Ranking antibody Fv variants against a PemK/MazF family toxin

The target is a type II toxin-antitoxin system PemK/MazF family toxin from Alphaproteobacteria.

Target sequence: MPTFKAGDIVRVPFPYTDRNTRQHRPALVVSDGAIGDNGDLLWVLMITSAENKRWAGDVSIPLHEEAGLPVASVIRPVKVATIEVLHADRLGQVTPAILENVRREIRTVLKK

Starting Fv: VH: QITLKESGPTLVKPTQTLTLTCSFSGFSLSTIGLGVGWIRQPPGKALEWLALILRKNSLIHTTSLKTRLTISKDTSKNQVVLTMTNMDPVDTATYYCARAVRDDEYDDGTLDIWGQGTTVTVSS VL: ELVLTQPPSVSAAPGQKVTISCSGSSSKDFFDPVSWYQQLPGTAPKLLIYDDSKRASGIPDRFSGSKSGTSATLGITGLQTGDEADYYCGTARLLTGYGVFGGGTELTVL

Computed backbone of the complex, before any changes:
């Protein structure tokens, strides 16, 4: 079984919030590795193209190729999903600085 | 009305460089969610993605094409240019440009309006 | 690498229903939203269906799309001789830097 850590970028079948469908796309692992009673789940945040309209709280990935992404991208902390580990493929990772920025945005959303 | 039209040479010799221009109207590449894709179709064969150009980024379909393909745009002229080096008879095909429309949140997309295509033959 | 497999040909009589399949090559249970294109003889492709099941503007409701697991299906009811064409399924994986088309299906109306 593959292992993942917070800060890993994975390709997952990410669910749309406004449609009944899923799309394989990059996402950021924010859980402390695998979670759940059987250790088979990940909490992930949506990653989308920097070409798109920015939302408040988006965190940029400026060195996208080093992170394993083909285009300049942003992490969208308000778009969270629970994904099964078996459906995730590792693409790369973000820097510790970017992960900390994401954690700060999560804390803002949770008012912590 | 949205239209796209391909232009360029219809005959090139092996090893030469092909330059194709997509001229379009009715939309702009400065618009979020819009792009232009290049697709080719060899005679009697399936459609094949070549490249996509967006507002800020461009993408080449495969690693093998990266060494041969360049895609660029002139937003003020509503034009996209595809350049393919070292042409070979296997590159004989009809070349299409098409408008790519993407969801600006989820980046999924489709080719909703196509040009009529231009046939390029690579022969000595 | 994702490969989309379609039957090379299908046929049916006028007024009948036909389905065209599009199968993904992945061992995973999911693939991306599917579009369907019609290519009439000697013409450019035309968008029929996007996002698995949504009809493009101006497409009659006798064209339908669905997807289950790694298989997508284009359905055409009330078949007409003008429906003779090649039909392609496709996906666009913009964040992974590529798009994919199926091999195409030739529809013959007998």
């Amino acid at each position: 079984m593959p292992t993942f850590k917070a800060g890993d970028i994975v390709r997952v079948p990410f669910p749309y919030t406004d449609r009944n469908t899923r799309q394989h796309r990059p996402a950021l692992v924010v859980s402390d590795g695998a979670i759940g009673d059987n250790g088979d789940l990940l909490w992930v945040l949506m990653i989308t193209s920097a070409e798109n309209k920015r939302w408040a709280g988006d965190v940029s990935i400026p060195l996208h190729e080093e992170a394993g992404l083909p285009v300049a991208s942003v992490i969208r902390p308000v778009k969270v999903a629970t994904i099964e580990v078996l459906h995730a493929d590792r693409l790369g990772q973000v820097t510790p600085a970017i992960l900390e920025n994401v954690r700060r945005e999560i804390r803002t959303v949770l008012k912590k | 009305q949205i239209t796209l039209k391909e232009s360029g040479p219809t005959l090139v010799k092996p090893t030469q460089t092909l330059t194709l221009t997509c001229s379009f109207s009715g939309f702009s590449l400065s618009t979020i969610g819009l792009g232009v894709g290049w697709i080719r179709q060899p005679p009697g064969k399936a459609l094949e993605w070549l490249a996509l150009i967006l507002r800020k980024n461009s993408l080449i379909h495969t690693t093998s094409l990266k060494t041969r393909l360049t895609i660029s745009k002139d937003t003020s002229k509503n034009q996209v240019v595809l350049t393919m080096t070292n042409m070979d008879p296997v590159d004989t095909a009809t070349y299409y440009c098409a408008r790519a429309v993407r969801d600006d949140e989820y980046d999924d997309g489709t080719l909703d309006i196509w040009g009529q295509g231009t046939t390029v033959t690579v022969s000595s | 690498e994702l490969v989309l497999t379609q039957p090379p040909s299908v046929s049916a009589a006028p007024g009948q229903k036909v389905t065209i399949s599009c199968s993904g090559s992945s061992s995973k249970d999911f693939f991306d939203p599917v579009s369907w294109y019609q290519q009439l003889p000697g013409t450019a492709p035309k968008l029929l269906i996007y996002d698995d099941s949504k009809r493009a503007s101006g497409i009659p409701d006798r064209f339908s799309g669905s997807k289950s697991g790694t298989s997508a299906t284009l359905g055409i009811t009330g078949l007409q001789t003008g429906d003779e064409a090649d039909y392609y399924c496709g996906t666009a994986r913009l964040l992974t830097g590529y798009g994919v088309f199926g091999g195409g299906t030739e529809l013959t109306v007998l």

All structures and binding effects here are predicted by a model, so none should be taken as an experimental result.

The first mutant combines H:Arg102Leu and L:Leu95Asn (H: and L: mark the binder's heavy and light chains, target residues have no prefix, and each chain is numbered sequentially). In the starting design, our initial reference, H:Arg102 in CDR-H3 hydrogen-bonds to Asn52, while L:Leu95 in CDR-L3 rests against Pro26, Thr48 and Ser49. Predicted binding is essentially unchanged, so neither mutation is kept. H:Leu102 has no stable contact and L:Asn95 retains only Pro26, but new packing elsewhere may compensate.

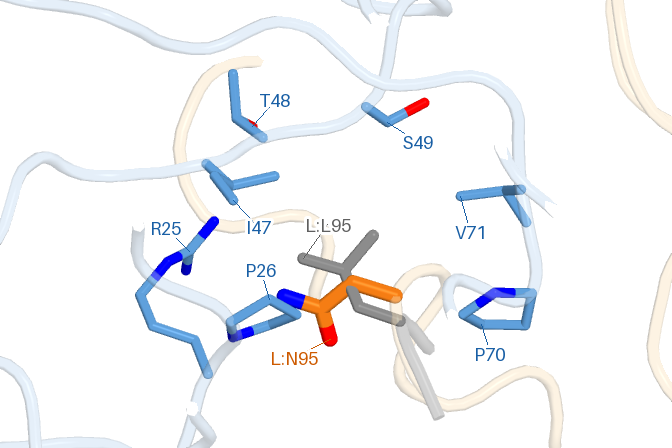
L:Leu95Asn near Pro26, Thr48 and Ser49, with the old side chain gray, the new one orange and target residues blue. These views use one predicted model apiece and draw its polar contacts as dashes; the text follows the consensus of the predictions, so the two can differ.

H:Tyr106Lys replaces a CDR-H3 residue that lies against Tyr16 and Met46 and hydrogen-bonds to Lys79 and, through its backbone, Arg25. Predicted affinity stays about level, and the reference stands. The lysine contacts Tyr16, Arg19 and Gln23, which may offset placing its positive charge near Arg19.

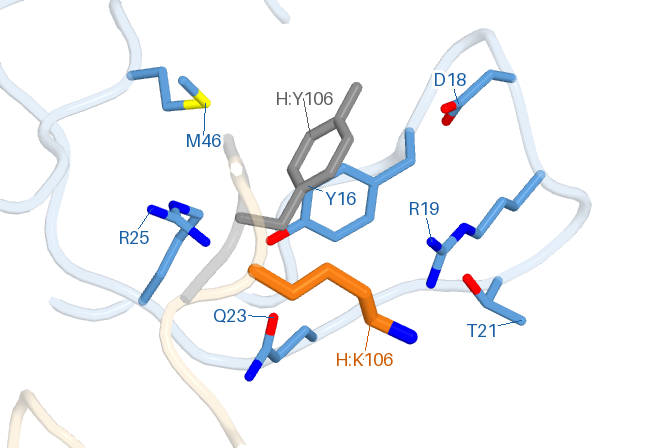
H:Tyr106Lys with Tyr16, Arg19, Gln23 and Met46.

H:Asn57Tyr alters a CDR-H2 residue that hydrogen-bonds to Glu51 and touches Val71. The predicted effect is neutral, and the mutation is left out. Tyrosine lies against Glu51, Val71 and Ala72, apparently an even trade of hydrogen bonding for packing.

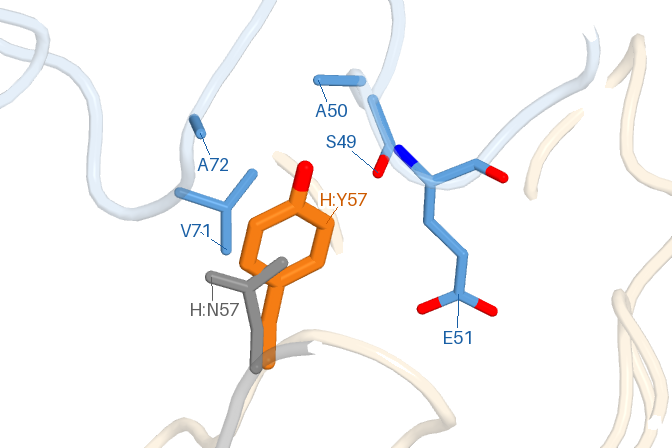
H:Asn57Tyr beside Glu51, Val71 and Ala72.

L:Lys28Leu, in CDR-L1, replaces a lysine that forms a salt bridge with Asp89 and a hydrogen bond to the Leu86 backbone. Predicted affinity falls sharply. No reliable complex emerges, plausibly because a leucine side chain can supply neither polar interaction.

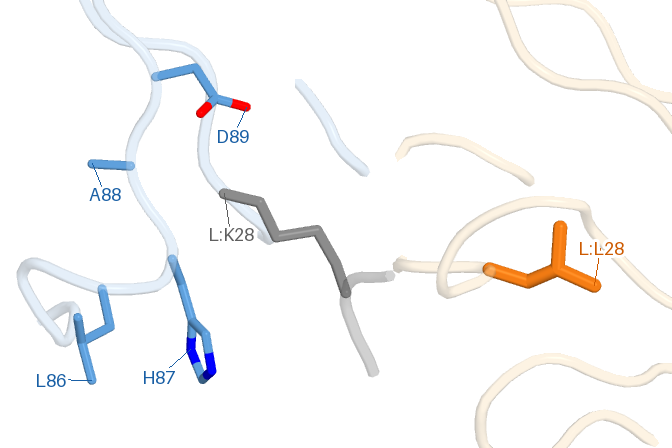
L:Lys28Leu overlaid on the reference pose, near Leu86 and Asp89.

Next come H:Leu54Gly, H:Asp107Glu and H:Asp108Pro together. H:Leu54 touches Glu51, H:Asp107 pairs with Arg25 and hydrogen-bonds to Thr48 and Asn52, and H:Asp108 pairs with Arg19. This mutant badly underperforms in silico, and its placement is uncertain. Lost packing, lost charge or a proline-distorted CDR-H3 could each be responsible.

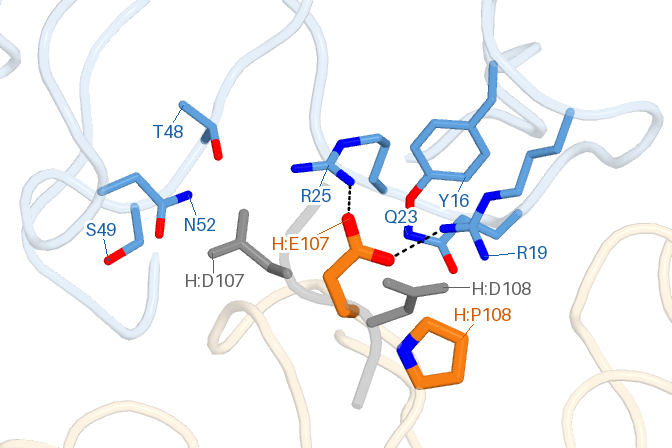
H:Asp107Glu and H:Asp108Pro with Arg19, Arg25, Thr48 and Asn52.

L:Leu95Arg revisits the leucine on Pro26, Thr48 and Ser49. Predicted binding is greatly reduced, with no dependable pose to inspect. A long, positive side chain may fit poorly here, especially near Arg25.

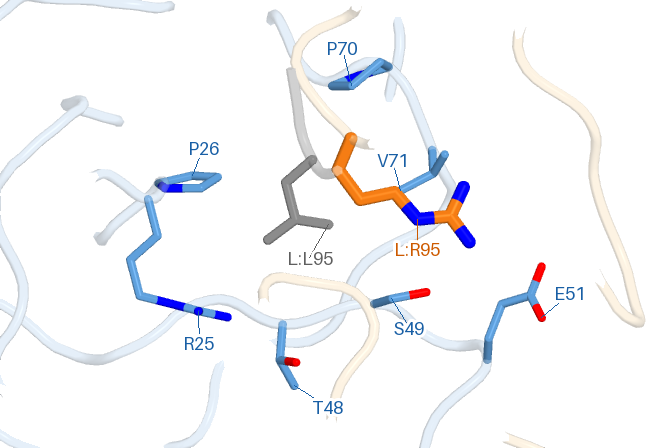
L:Leu95Arg overlaid on the reference pose, near Arg25, Pro26 and Thr48.

L:Thr96Phe changes the neighboring CDR-L3 residue, which touches only Arg11. Predicted affinity rises substantially, and this mutant becomes the reference. The ring keeps Arg11 and reaches His24, Arg25, Pro26 and Leu91. It probably succeeds by covering a patch of strand surface that threonine is too small to span.

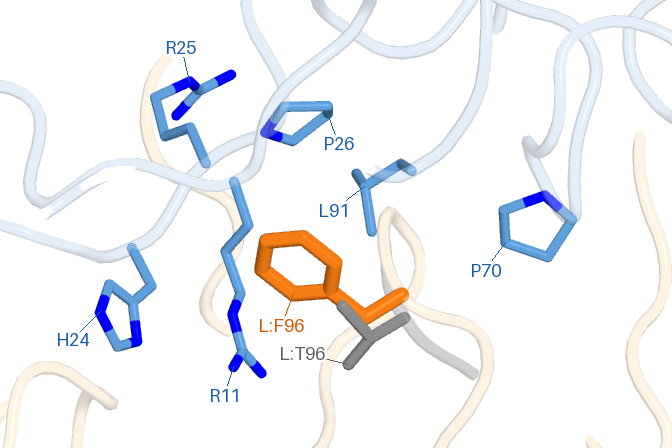
L:Thr96Phe among Arg11, His24, Arg25, Pro26 and Leu91.

On that background, H:Leu54Phe is paired with H:Tyr106Lys. The leucine touches Glu51, and the tyrosine now contacts Tyr16 and Arg19 and hydrogen-bonds to Asp18. The predicted effect is negative. H:Phe54 still touches only Glu51, while H:Lys106 loses the Asp18 bond and sits near Arg19. Either extra bulk or charge repulsion could explain the decline.

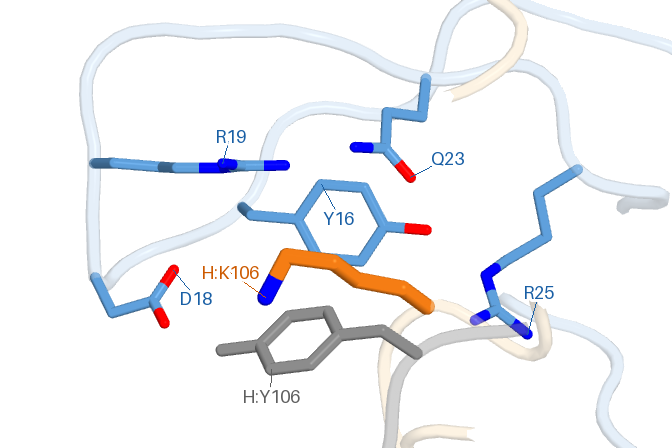
H:Tyr106Lys beside Tyr16, Asp18, Arg19 and Gln23.

Another mutant joins H:Tyr106Lys to L:Leu95Phe, replacing the tyrosine at Tyr16, Asp18 and Arg19 and the leucine at Pro26, Thr48 and Ser49. It underperforms by a wide margin in silico. The lysine again approaches Arg19. L:Phe95 adds Val71, but L:Phe31 and L:Arg93 lose their hydrogen bonds to the His24 backbone, so the larger ring may be displacing neighboring loops.

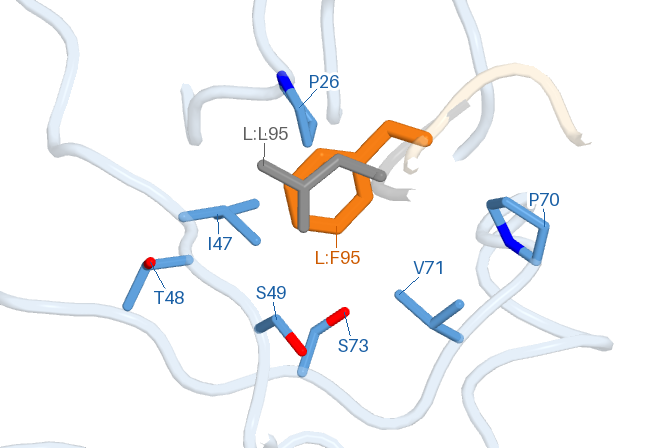
L:Leu95Phe with Pro26, Thr48, Ser49 and Val71.

H:Leu59Lys and L:Phe31Asp come as a pair. H:Leu59 has no stable contact in the reference, whereas L:Phe31 in CDR-L1 lies against Pro13, Arg22, Gln23 and His24, sharing a backbone hydrogen bond with the last. Predicted binding is improved, and both mutations enter the reference. L:Asp31 hydrogen-bonds to the side chain and backbone of His24. H:Lys59 merely grazes Val71, but adjacent H:Ser58 now bonds to Glu51 as H:Asn57 gives up some contacts. Either polar rearrangement could account for the gain.

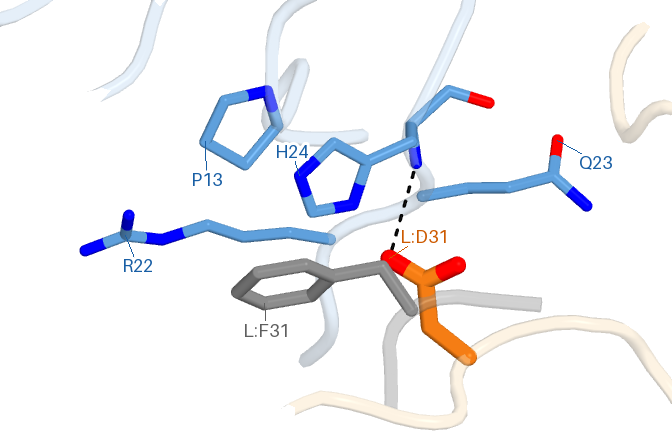
L:Phe31Asp near Pro13, Arg22, Gln23 and His24.

The next mutant carries H:Glu105Tyr and L:Arg93Asn. The CDR-H3 glutamate touches Tyr16 and Arg25, sits near Asp18 and forms a salt bridge with Lys79. The CDR-L3 arginine touches Gln23 and hydrogen-bonds to the His24 backbone. The predicted effect is strongly negative. H:Tyr105 gains bonds to Tyr16 and Asp18 but loses the salt bridge, and L:Asn93 hardly reaches Gln23 or His24. Both losses may matter.

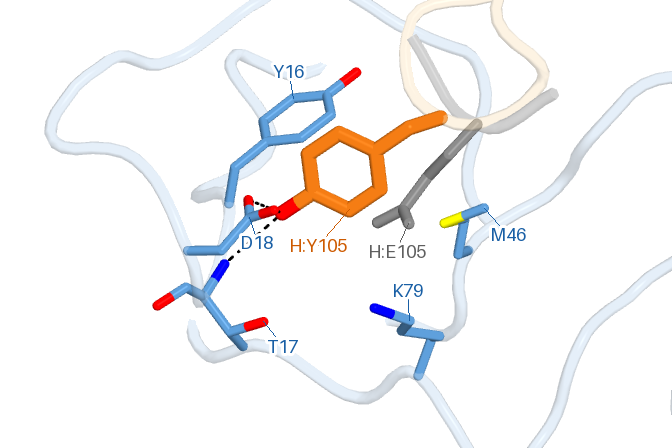
H:Glu105Tyr with Tyr16, Asp18 and Lys79.

L:Arg93Thr changes only that arginine at Gln23 and His24. Predicted affinity falls steeply. Threonine makes no lasting contact, suggesting that this position needs a long hydrogen-bond donor to reach the target's strand backbone.

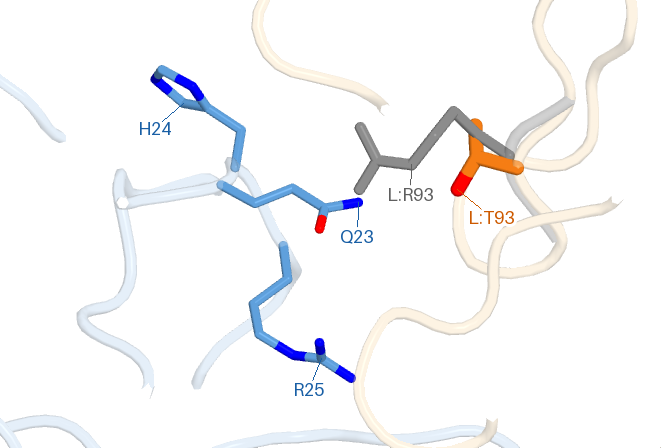
L:Arg93Thr beside Gln23, His24 and Arg25.

H:Arg102Leu, H:Tyr106Lys and H:Gly109Ile all lie in CDR-H3. In the reference, the arginine bonds to Asn52, the tyrosine touches Tyr16, Arg19 and Gln23, and the glycine has no regular partner. The mutant outperforms the reference in silico and replaces it. H:Leu102 meets Glu51, H:Lys106 leaves Arg19 and bonds through its backbone to Arg25, and H:Ile109 makes no stable contact. H:Asp107 also regains its bonds to Arg25 and Thr48. The loop may be better seated overall, although no single mutation can take the credit.

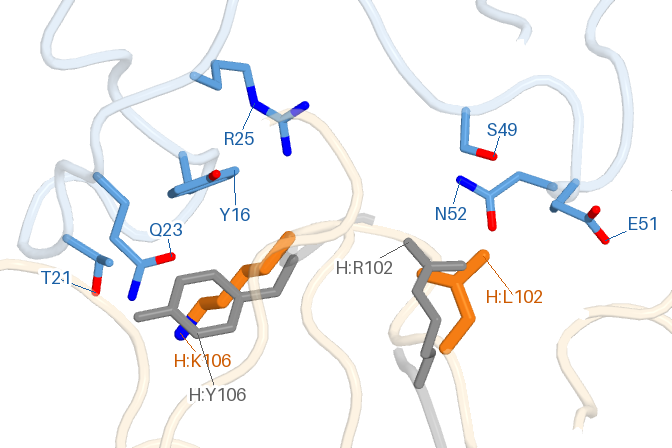
H:Tyr106Lys and H:Arg102Leu with Tyr16, Gln23, Arg25, Glu51 and Asn52.

H:Asp104Glu and L:Leu95Phe replace a CDR-H3 aspartate that brushes Thr48 and Asn52 and the leucine on Pro26, Thr48 and Ser49. Predicted binding is much reduced. H:Glu104 rests on Asn52 and L:Phe95 adds Ile47, but H:Asp107 loses its Thr48 packing and its bond to the Ser49 backbone. Crowding by either larger residue is plausible.

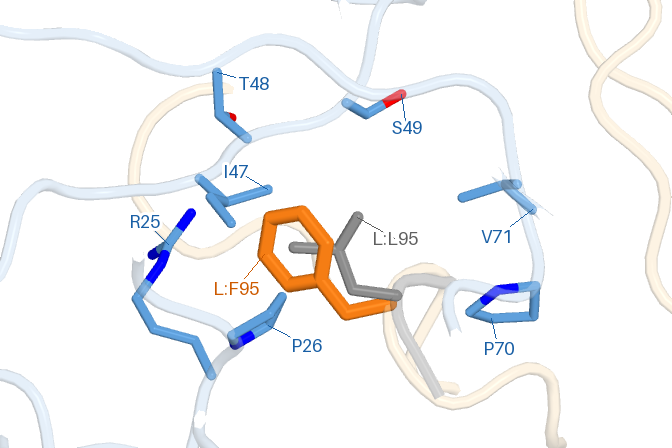
L:Leu95Phe near Pro26, Ile47, Thr48 and Ser49.

The best design overall carries L:Phe31Asp, L:Thr96Phe, H:Leu59Lys, H:Arg102Leu, H:Tyr106Lys and H:Gly109Ile. It far outperforms the start in silico, with a confidently modelled interface.

Its sequence is: VH: QITLKESGPTLVKPTQTLTLTCSFSGFSLSTIGLGVGWIRQPPGKALEWLALILRKNSKIHTTSLKTRLTISKDTSKNQVVLTMTNMDPVDTATYYCARAVLDDEKDDITLDIWGQGTTVTVSS VL: ELVLTQPPSVSAAPGQKVTISCSGSSSKDFDDPVSWYQQLPGTAPKLLIYDDSKRASGIPDRFSGSKSGTSATLGITGLQTGDEADYYCGTARLLFGYGVFGGGTELTVL

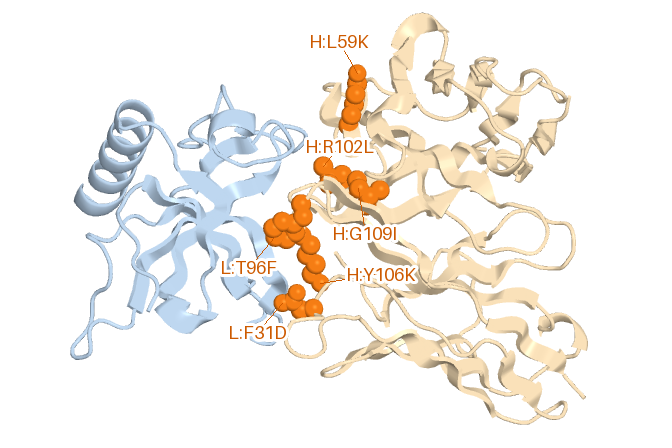
The final complex, with the target pale blue, the binder pale orange and side chains that differ from the start as orange spheres.

Against this target, the predictions favor a light chain that engages the strand from Gln23 to Pro26. The clearest gain is an aromatic ring at L:96, and the long arginine at L:93 appears important for reaching the His24 backbone. Aspartate at L:31 also suits His24, though it is never tested alone. On the heavy chain, the favored design keeps H:Asp107 at Arg25, Thr48 and Asn52, H:Glu105 and H:Lys106 along Tyr16, and CDR-H2 hydrogen bonds, mostly from the backbone, around Glu51.

The predictions disfavor shortening L:Arg93 or enlarging L:Leu95, where asparagine is tolerated but every mutant with arginine or phenylalanine fares much worse. Replacing L:Lys28 with leucine is costly in the starting design, although that lysine is not among the final contacts. Lysine at H:106 depends on context and looks most suitable when the loop holds it away from Arg19.